# Tuning a minibinder against a Tolumonas NUDIX hydrolase

The target was a NUDIX hydrolase from Tolumonas, or possibly one domain of it: MNRTDHFLSRFMLQKHHGEQSSKAPETRDAAVIIPLISRAEGWSVLFTQRSWQLRHHPGQVCFPGGRKDTSDTSLQMTGLRELEEELGIPSHQIQIIGELTGGQTLSGYHIHPYLARLHHPFTVSPAKAEVEAVFELPLELLLDTSNYQSLIIQRNNKPHKIIGLTVDNWFIWGATAKMLYQLAKQYG

Its binding site combined strands and loops, with aromatic and aliphatic side chains set among polar ones. The starting binder had 63 residues and met this surface with four strands: MEIRRELDRYYVIYPDDKTENSVRTVEWRKGEDIFTTRIEREKLSDGRIRQREIYIIRPDESQ

This is the structural model for those sequences.
């Protein structure tokens, strides 16, 4: 029995129109794909760890994705193009099922996250210049809000809170953890 | 004041993997924070590779 089988049904029935109408003018936009994979134990989510050699966010756990470029006719196209570039997964193997509430990165980008189903069989071919590791985490653990922590940084004597998650010896924080936490609060 | 996380992961050695013991440090500055990660790799006697990652996020107090 798949403990997260009902998540997809609940998600598909809920109207996801607020983020689709976002009209952030001229701001720099990026898209990420949150790939769901069906496994015997339930749904899992595919993550990347960014290469240690990247200028921004080296080694950080994130979803596959990247900046919108001029060839992209939509942010969904951006996410699918970046997924194929980073992991070798062609767009016909992935089905976008909805957009989540996004957020800002430390780099100042507005992130547009797309939940998507990744169909078997698939092969991951990571681009080594951009990707240090690829891994999966069970959706059940990601939807459990008790797994999240408020992490505190003191800046100029003012506390700033960021959201963190340590699961299965992976450390996820910042925008990625925030997006997952919002999903967990809504569906968990 | 700083955020510190330590993680261990274990990898199976593929037949053509020539990974040696190593330590590296990556530092990245953004805004008012410094992000440091120390990555330690150790080849174990049972053929696995242990990778320890130590994440430190702390305020950048330099000018």
């Amino acid at each position: 029995m798949n403990r997260t089988d009902h998540f997809l049904s609940r998600f598909m029935l809920q109207k996801h129109h607020g983020e689709q109408s976002s009209k952030a003018p001229e701001t720099r936009d990026a898209a990420v794909i949150i790939p769901l994979i069906s496994r015997a134990e339930g749904w899992s989510v595919l993550f990347t760890q960014r290469s240690w050699q990247l200028r921004h966010h080296p080694g950080q756990v994130c979803f596959p994705g990247g900046r919108k470029d001029t060839s992209d006719t939509s942010l969904q196209m951006t996410g699918l193009r970046e997924l194929e570039e980073e992991l070798g997964i062609p767009s016909h193997q992935i089905q976008i099922i909805g957009e989540l509430t996004g957020g800002q990165t430390l780099s100042g980008y507005h992130i547009h996250p797309y939940l998507a189903r990744l169909h078997h069989p698939f092969t991951v071919s990571p681009a080594k210049a951009e990707v240090e590791a690829v891994f999966e985490l069970p959706l059940e653990l990601l939807l459990d809000t008790s797994n999240y922590q408020s992490l505190i940084i003191q800046r100029n004597n003012k506390p700033h809170k960021i959201i963190g998650l340590t699961v299965d010896n992976w450390f996820i924080w910042g925008a990625t953890a925030k997006m997952l936490y919002q999903l967990a609060k809504q569906y968990g | 004041m700083e955020i510190r996380r330590e993680l261990d992961r274990y990898y199976v050695i593929y037949p053509d993997d020539k990974t040696e013991n190593s330590v590296r440090t990556v530092e990245w500055r953004k805004g008012e924070d410094i992000f440091t990660t120390r990555i330690e790799r150790e080849k174990l006697s049972d053929g696995r590779i242990r990778q320890r990652e130590i994440y430190i996020i702390r305020p950048d107090e330099s000018q």

All structures and effects described here came from computation, and none was measured in the lab. Each candidate was made from, and compared with, the best design so far, called the working design. Mutations are always in the binder, and target residues are labelled as such.

## The first strand and the aromatic contacts

The first candidate was R9->V/F35->L. R9 hydrogen-bonded to the backbone of target N169 and lay against target W170, while F35 touched target L106 and W173. Predicted binding was reduced, and the binder could not be placed reliably. Valine cannot make that hydrogen bond and leucine offers less surface than phenylalanine, so either could have been responsible.

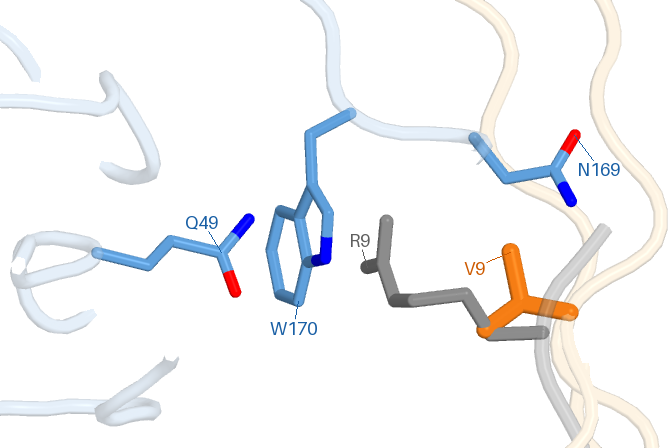
R9->V overlaid on the earlier pose, with the old side chain gray, the new one orange, and target Q49, N169 and W170 blue. Each close-up shows one of several predicted models, with close polar atoms joined by dashes; only those that persist from model to model count as bonds in the text.

R5->E/R9->V paired the same valine with a charge reversal at R5, which hydrogen-bonded to target Q149 and touched target F171. This candidate was predicted to bind more weakly. Its placement was uncertain, and the shared loss of R9 was a suspect, though an unproven one.

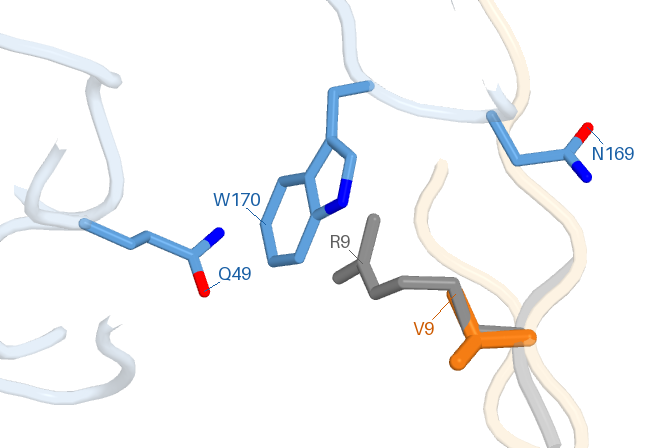
R9->V overlaid on the earlier pose near target Q49, N169 and W170.

L7->Y/W28->N changed a leucine nestled against target N169, W170 and F171, and a tryptophan lying along target H56, H57 and P58. The pair was expected to hurt. No dependable complex emerged, but tyrosine may have crowded its site, or asparagine may have covered too little of the target loop.

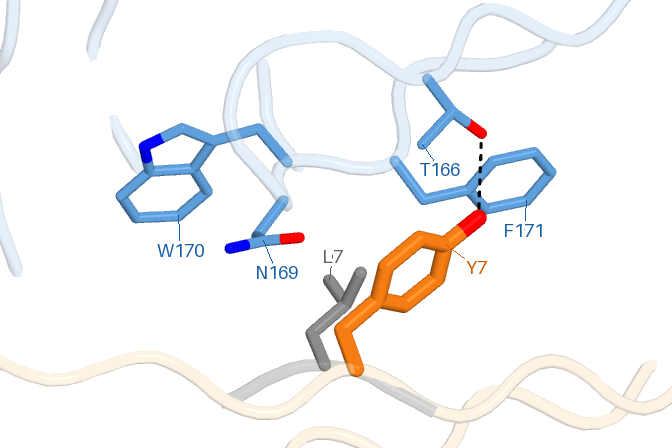
L7->Y beside target T166, N169, W170 and F171.

L7->T/Y55->L altered that leucine along with Y55, which hydrogen-bonded to target Q49 and touched target W52 and F171. It was predicted to bind worse, with no clear binding mode. Threonine is less hydrophobic than leucine, and position 55 lost both ring and hydroxyl, so both mutations were plausible causes.

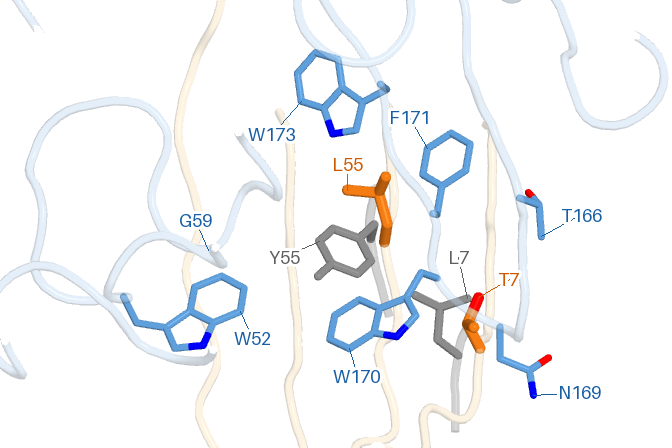
L7->T/Y55->L among target W52, N169, W170, F171 and W173.

In I3->Y/R9->P, the arginine beside target W170 changed together with I3, which rested on target L151, I153 and I162. The mutations were predicted to diminish binding, and the new contacts could not be trusted. Proline lacks a backbone NH and may have distorted the strand, while tyrosine may have fitted the aliphatic patch poorly.

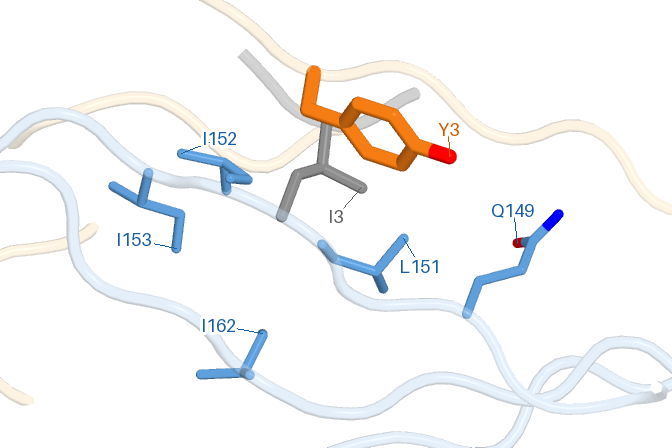
I3->Y superimposed on the earlier pose near target L151, I153 and I162.

## Around target I153 and W170

D33->F/Q63->N replaced an aspartate salt-bridged to target R155 and a terminal glutamine with no lasting target contact. Predicted binding was improved, and this became the working design. F33 settled against target I153 and H160, while N63 still had no steady partner. Binder D60 gained a backbone hydrogen bond to target R155, and binder M1 left target Q154. Burying the ring probably outweighed losing the salt bridge, although the mutations were not tested separately.

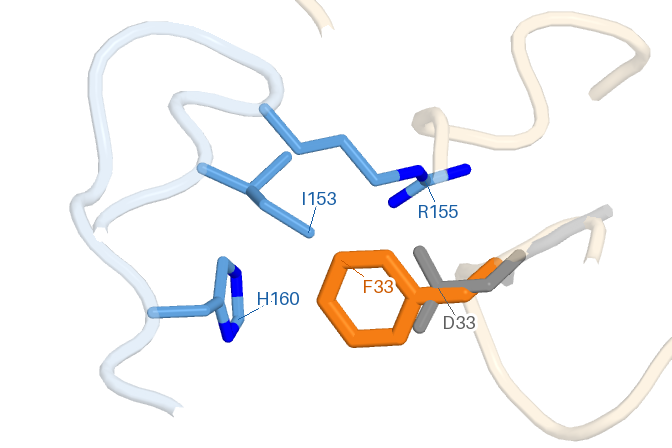
D33->F beside target I153, R155 and H160.

R9->M/W28->T removed the arginine bonded to target N169 and the tryptophan resting on target H57 and P58. The candidate was predicted to bind much more weakly and had no reliable placement. Methionine keeps a long chain but lacks arginine's hydrogen-bond donors, and threonine is far smaller than tryptophan, so both sites may have suffered.

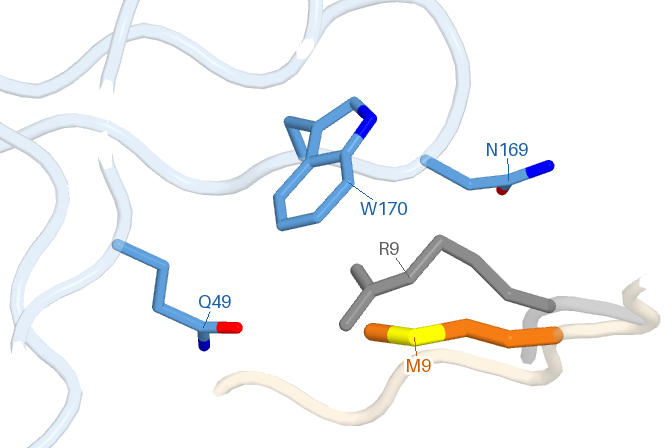
R9->M overlaid on the earlier pose near target Q49, N169 and W170.

L7->F/R9->K changed both side chains lying against target W170, keeping one hydrophobic and the other positive. Predicted binding was reduced. The geometry was left unresolved, but phenylalanine may have been too bulky, or lysine a poor substitute for arginine's flat guanidinium group.

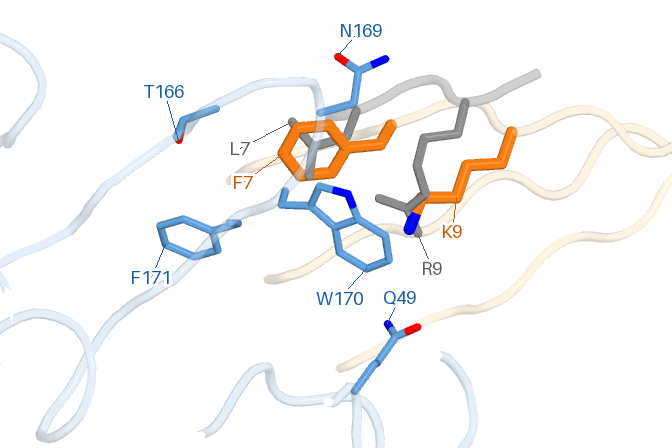
L7->F/R9->K beside target N169, W170 and F171.

R9->T changed only the arginine that met target N169 and W170. It was predicted to diminish binding sharply, leaving no convincing complex. This isolated position 9: threonine was probably too short to reach the target backbone or lie along the tryptophan. Losing arginine could therefore have contributed in the earlier candidates too.

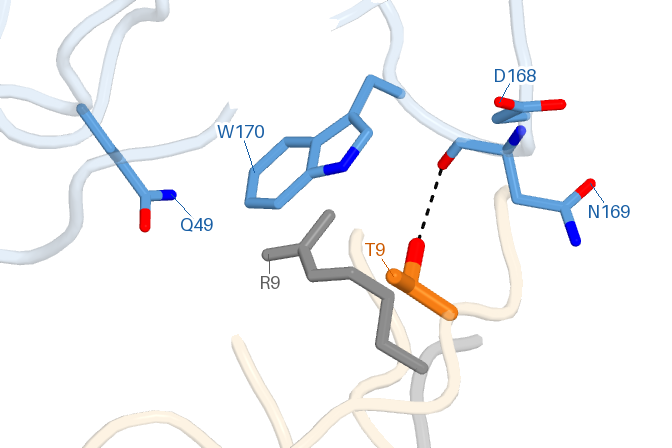
R9->T near target Q49, D168, N169 and W170.

## Contacts with target R155, W52 and their neighbours

E32->L/N63->D replaced a loop glutamate that lay against target R155 and formed a salt bridge with it, plus the unengaged terminal residue. This candidate was predicted to bind far worse, and its position on the target was uncertain. Leucine may have suited the loop or the nearby charge poorly, though the new terminal aspartate could not be excluded.

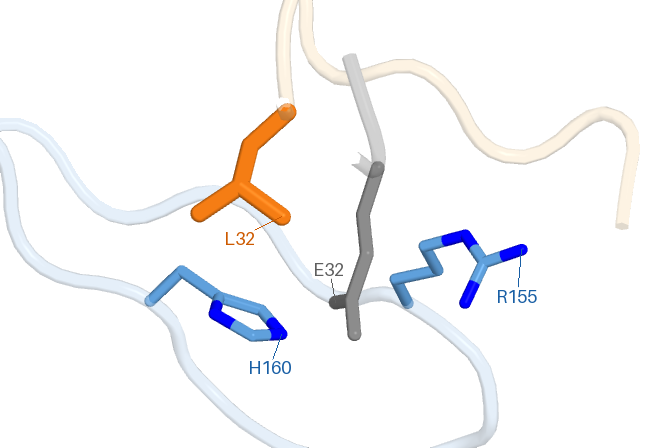
E32->L superimposed on the earlier pose beside target R155 and H160.

E53->F put a ring where glutamate had touched target W52. It was expected to hurt binding. There were no trustworthy contacts to explain why, but having a tryptophan nearby was evidently not enough to favor phenylalanine.

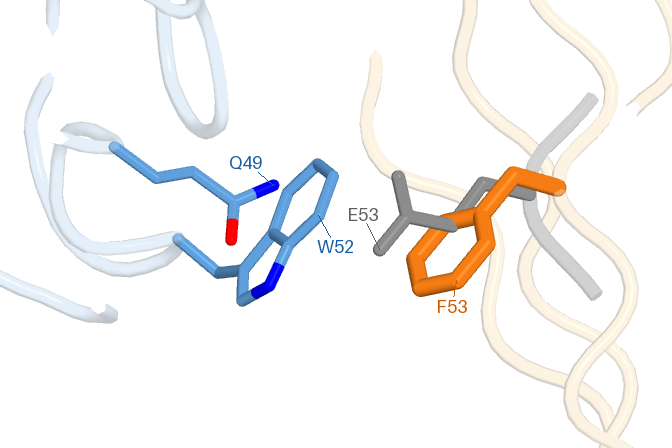
E53->F near target Q49 and W52.

R5->Y/F33->Y introduced tyrosines in place of the arginine facing target Q149 and F171 and the phenylalanine on target I153 and H160. Predicted binding was greatly reduced, with no settled arrangement. A hydroxyl at position 33 may have been costly to bury, or a rigid ring at position 5 hard to accommodate.

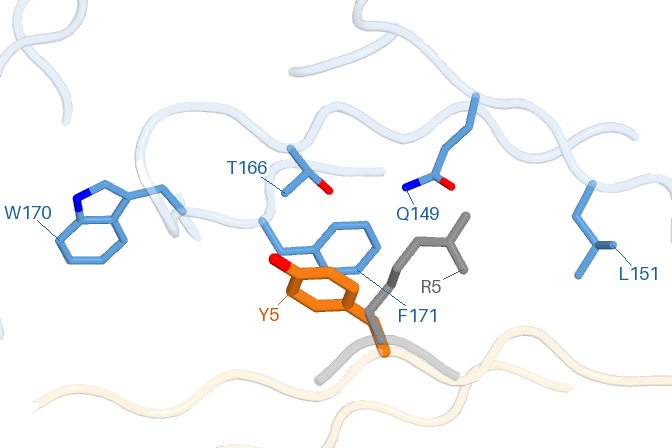
R5->Y among target Q149, L151, T166, W170 and F171.

R9->K/E53->M changed the side chains contacting target N169 and W170 at one site and target W52 at the other. The pair was predicted to bind more weakly and could not be positioned with confidence. That fitted a preference for arginine at position 9, although methionine might also have contributed.

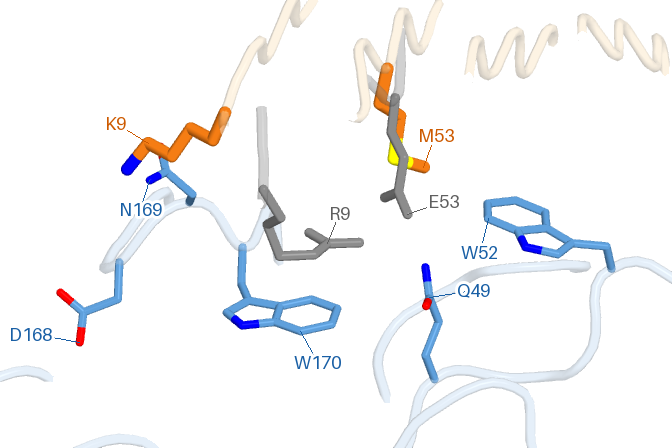
R9->K/E53->M overlaid on the earlier pose near target Q49, W52, N169 and W170.

V26->E/P59->F replaced a valine touching target W52 and P58 and a proline touching target I153 and R155. It was predicted to bind worse. The modelled complex was unreliable, but a charge against nonpolar rings or excess bulk at position 59 could each account for the result.

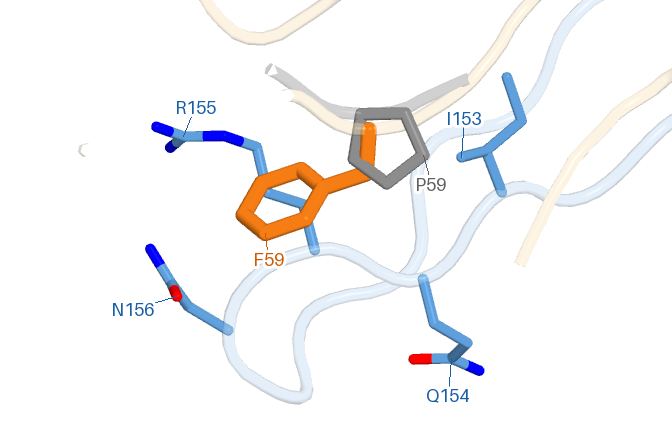
P59->F superimposed on the earlier pose beside target I153, Q154, R155 and N156.

E32->G/I39->V removed the glutamate paired with target R155 and shortened an isoleucine on target W52. The combination was predicted to boost binding and was carried forward. G32 hydrogen-bonded to target R155 through its backbone, and V39 still touched target W52.

Elsewhere, binder T37 reached target P58, binder Y55 hydrogen-bonded to the backbone of target G59, and binder P59 met target Q154. Binder V26 and I57 lost touch with target W52 and I153, respectively. Glycine may have allowed a loop shape that leucine could not adopt, but its share of the gain was not separated from valine's.

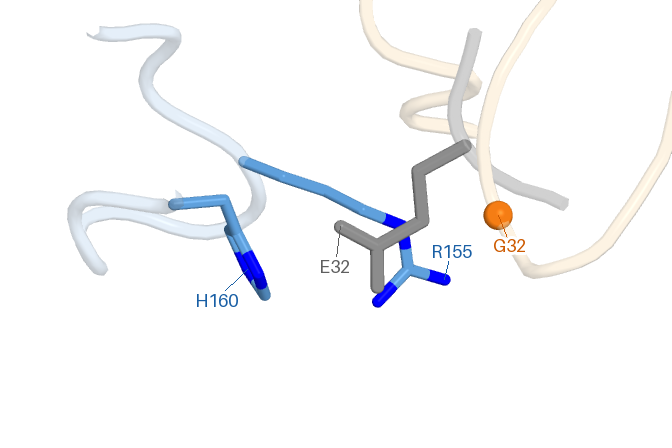
E32->G beside target R155 and H160.

## Facing target Q149 and E132

R5->E came next, this time alone, replacing the arginine that contacted target Q149 and F171. The candidate was predicted to bind much more tightly and became the working design. E5 kept the hydrogen bond to target Q149 and the contact with target F171, and it also touched and hydrogen-bonded to target T166.

Binder M1 now met target L151, and binder I3 reached target Q149 and S150. Binder W28 and T37 left target P58, and binder P59 left target Q154. The shorter, hydrogen-bond-accepting glutamate probably seated the first strand better. Its earlier pairing with R9->V may have masked this benefit, although other positions had also changed since then.

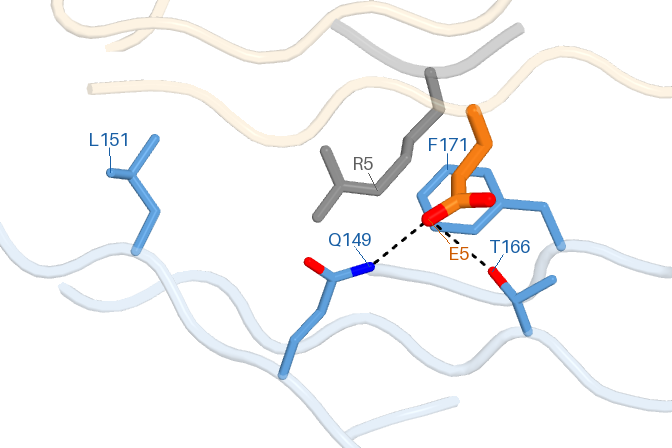
R5->E among target Q149, L151, T166 and F171.

I3->V/Q51->Y trimmed an isoleucine now lying against target Q149, S150, L151 and F171, and enlarged a glutamine that only grazed target W52 and E132. The pair was expected to hurt considerably, and no credible binding mode remained. Either lost packing at position 3 or added bulk at position 51 could have been the cause.

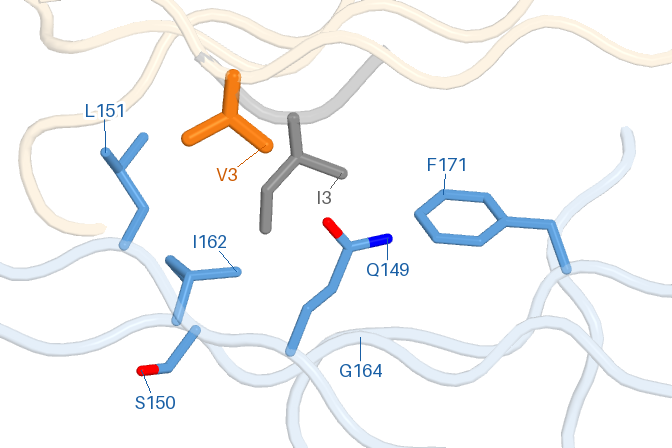
I3->V overlaid on the earlier pose near target Q149, S150, L151 and F171.

Q51->Y alone changed that same glutamine at the fringe of target W52 and E132. Predicted binding was greatly reduced. Y51 lay against target E132 and hydrogen-bonded to it, but binder V26 lost target P58 and binder W28 lost target H57. The ring may have shifted the binder away from that loop. Tyrosine was thus enough to produce a large predicted loss, leaving the effect of I3->V unknown.

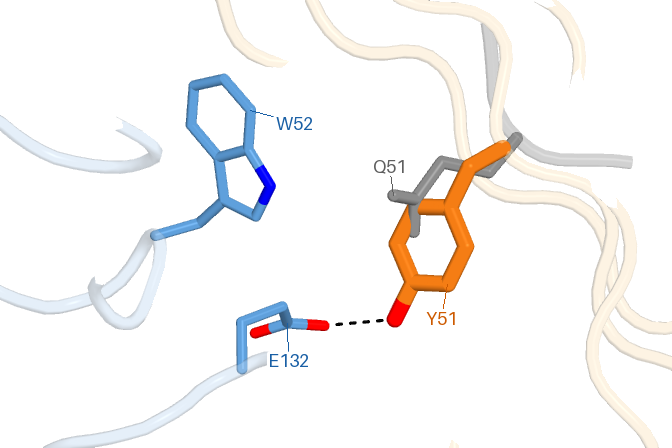
Q51->Y beside target W52 and E132.

## The whole interface

The best design carried R5->E/E32->G/D33->F/I39->V/Q63->N. It was predicted to bind far more tightly than the start, and its interface was modelled with confidence.

Its sequence was: MEIREELDRYYVIYPDDKTENSVRTVEWRKGGFIFTTRVEREKLSDGRIRQREIYIIRPDESN

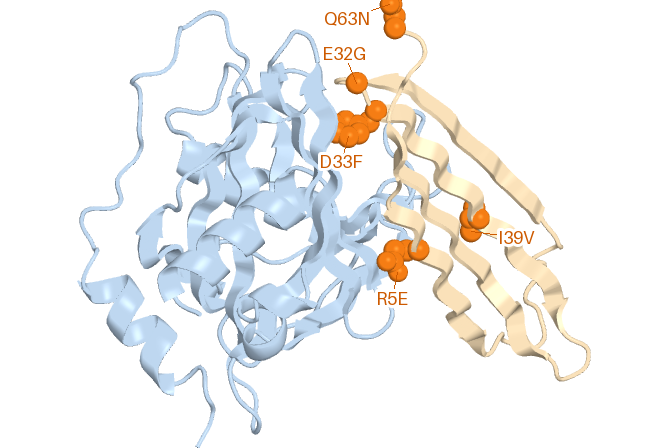
The final complex, with the target pale blue, the binder pale orange, and side chains that differ from the start shown as orange spheres.

On the binder's first strand, the predictions favored glutamate at position 5, hydrogen-bonding to target Q149 and T166, and arginine at position 9, reaching the backbone of target N169 alongside target W170. Single mutations supported both choices. Aliphatic I3 and L7 supplied the neighbouring packing.

In the hydrophobic region, the favored binder placed F33 against target L151, I153, H160 and I162, with W28, F35 and I57 around target W173. Glycine at binder position 32 and valine at 39 were favored together. The evidence here was less direct, resting on paired mutations and modelled contacts.

Around target W52, the predictions favored keeping binder E53 and Y55, both hydrogen-bonded to target Q49, while binder R41 held a salt bridge to target E132. They argued against replacing R9, putting tyrosine at binder position 51 or phenylalanine at 53, and accepting a new local contact at the cost of packing along the target's H57 and P58 loop without a compensating gain elsewhere.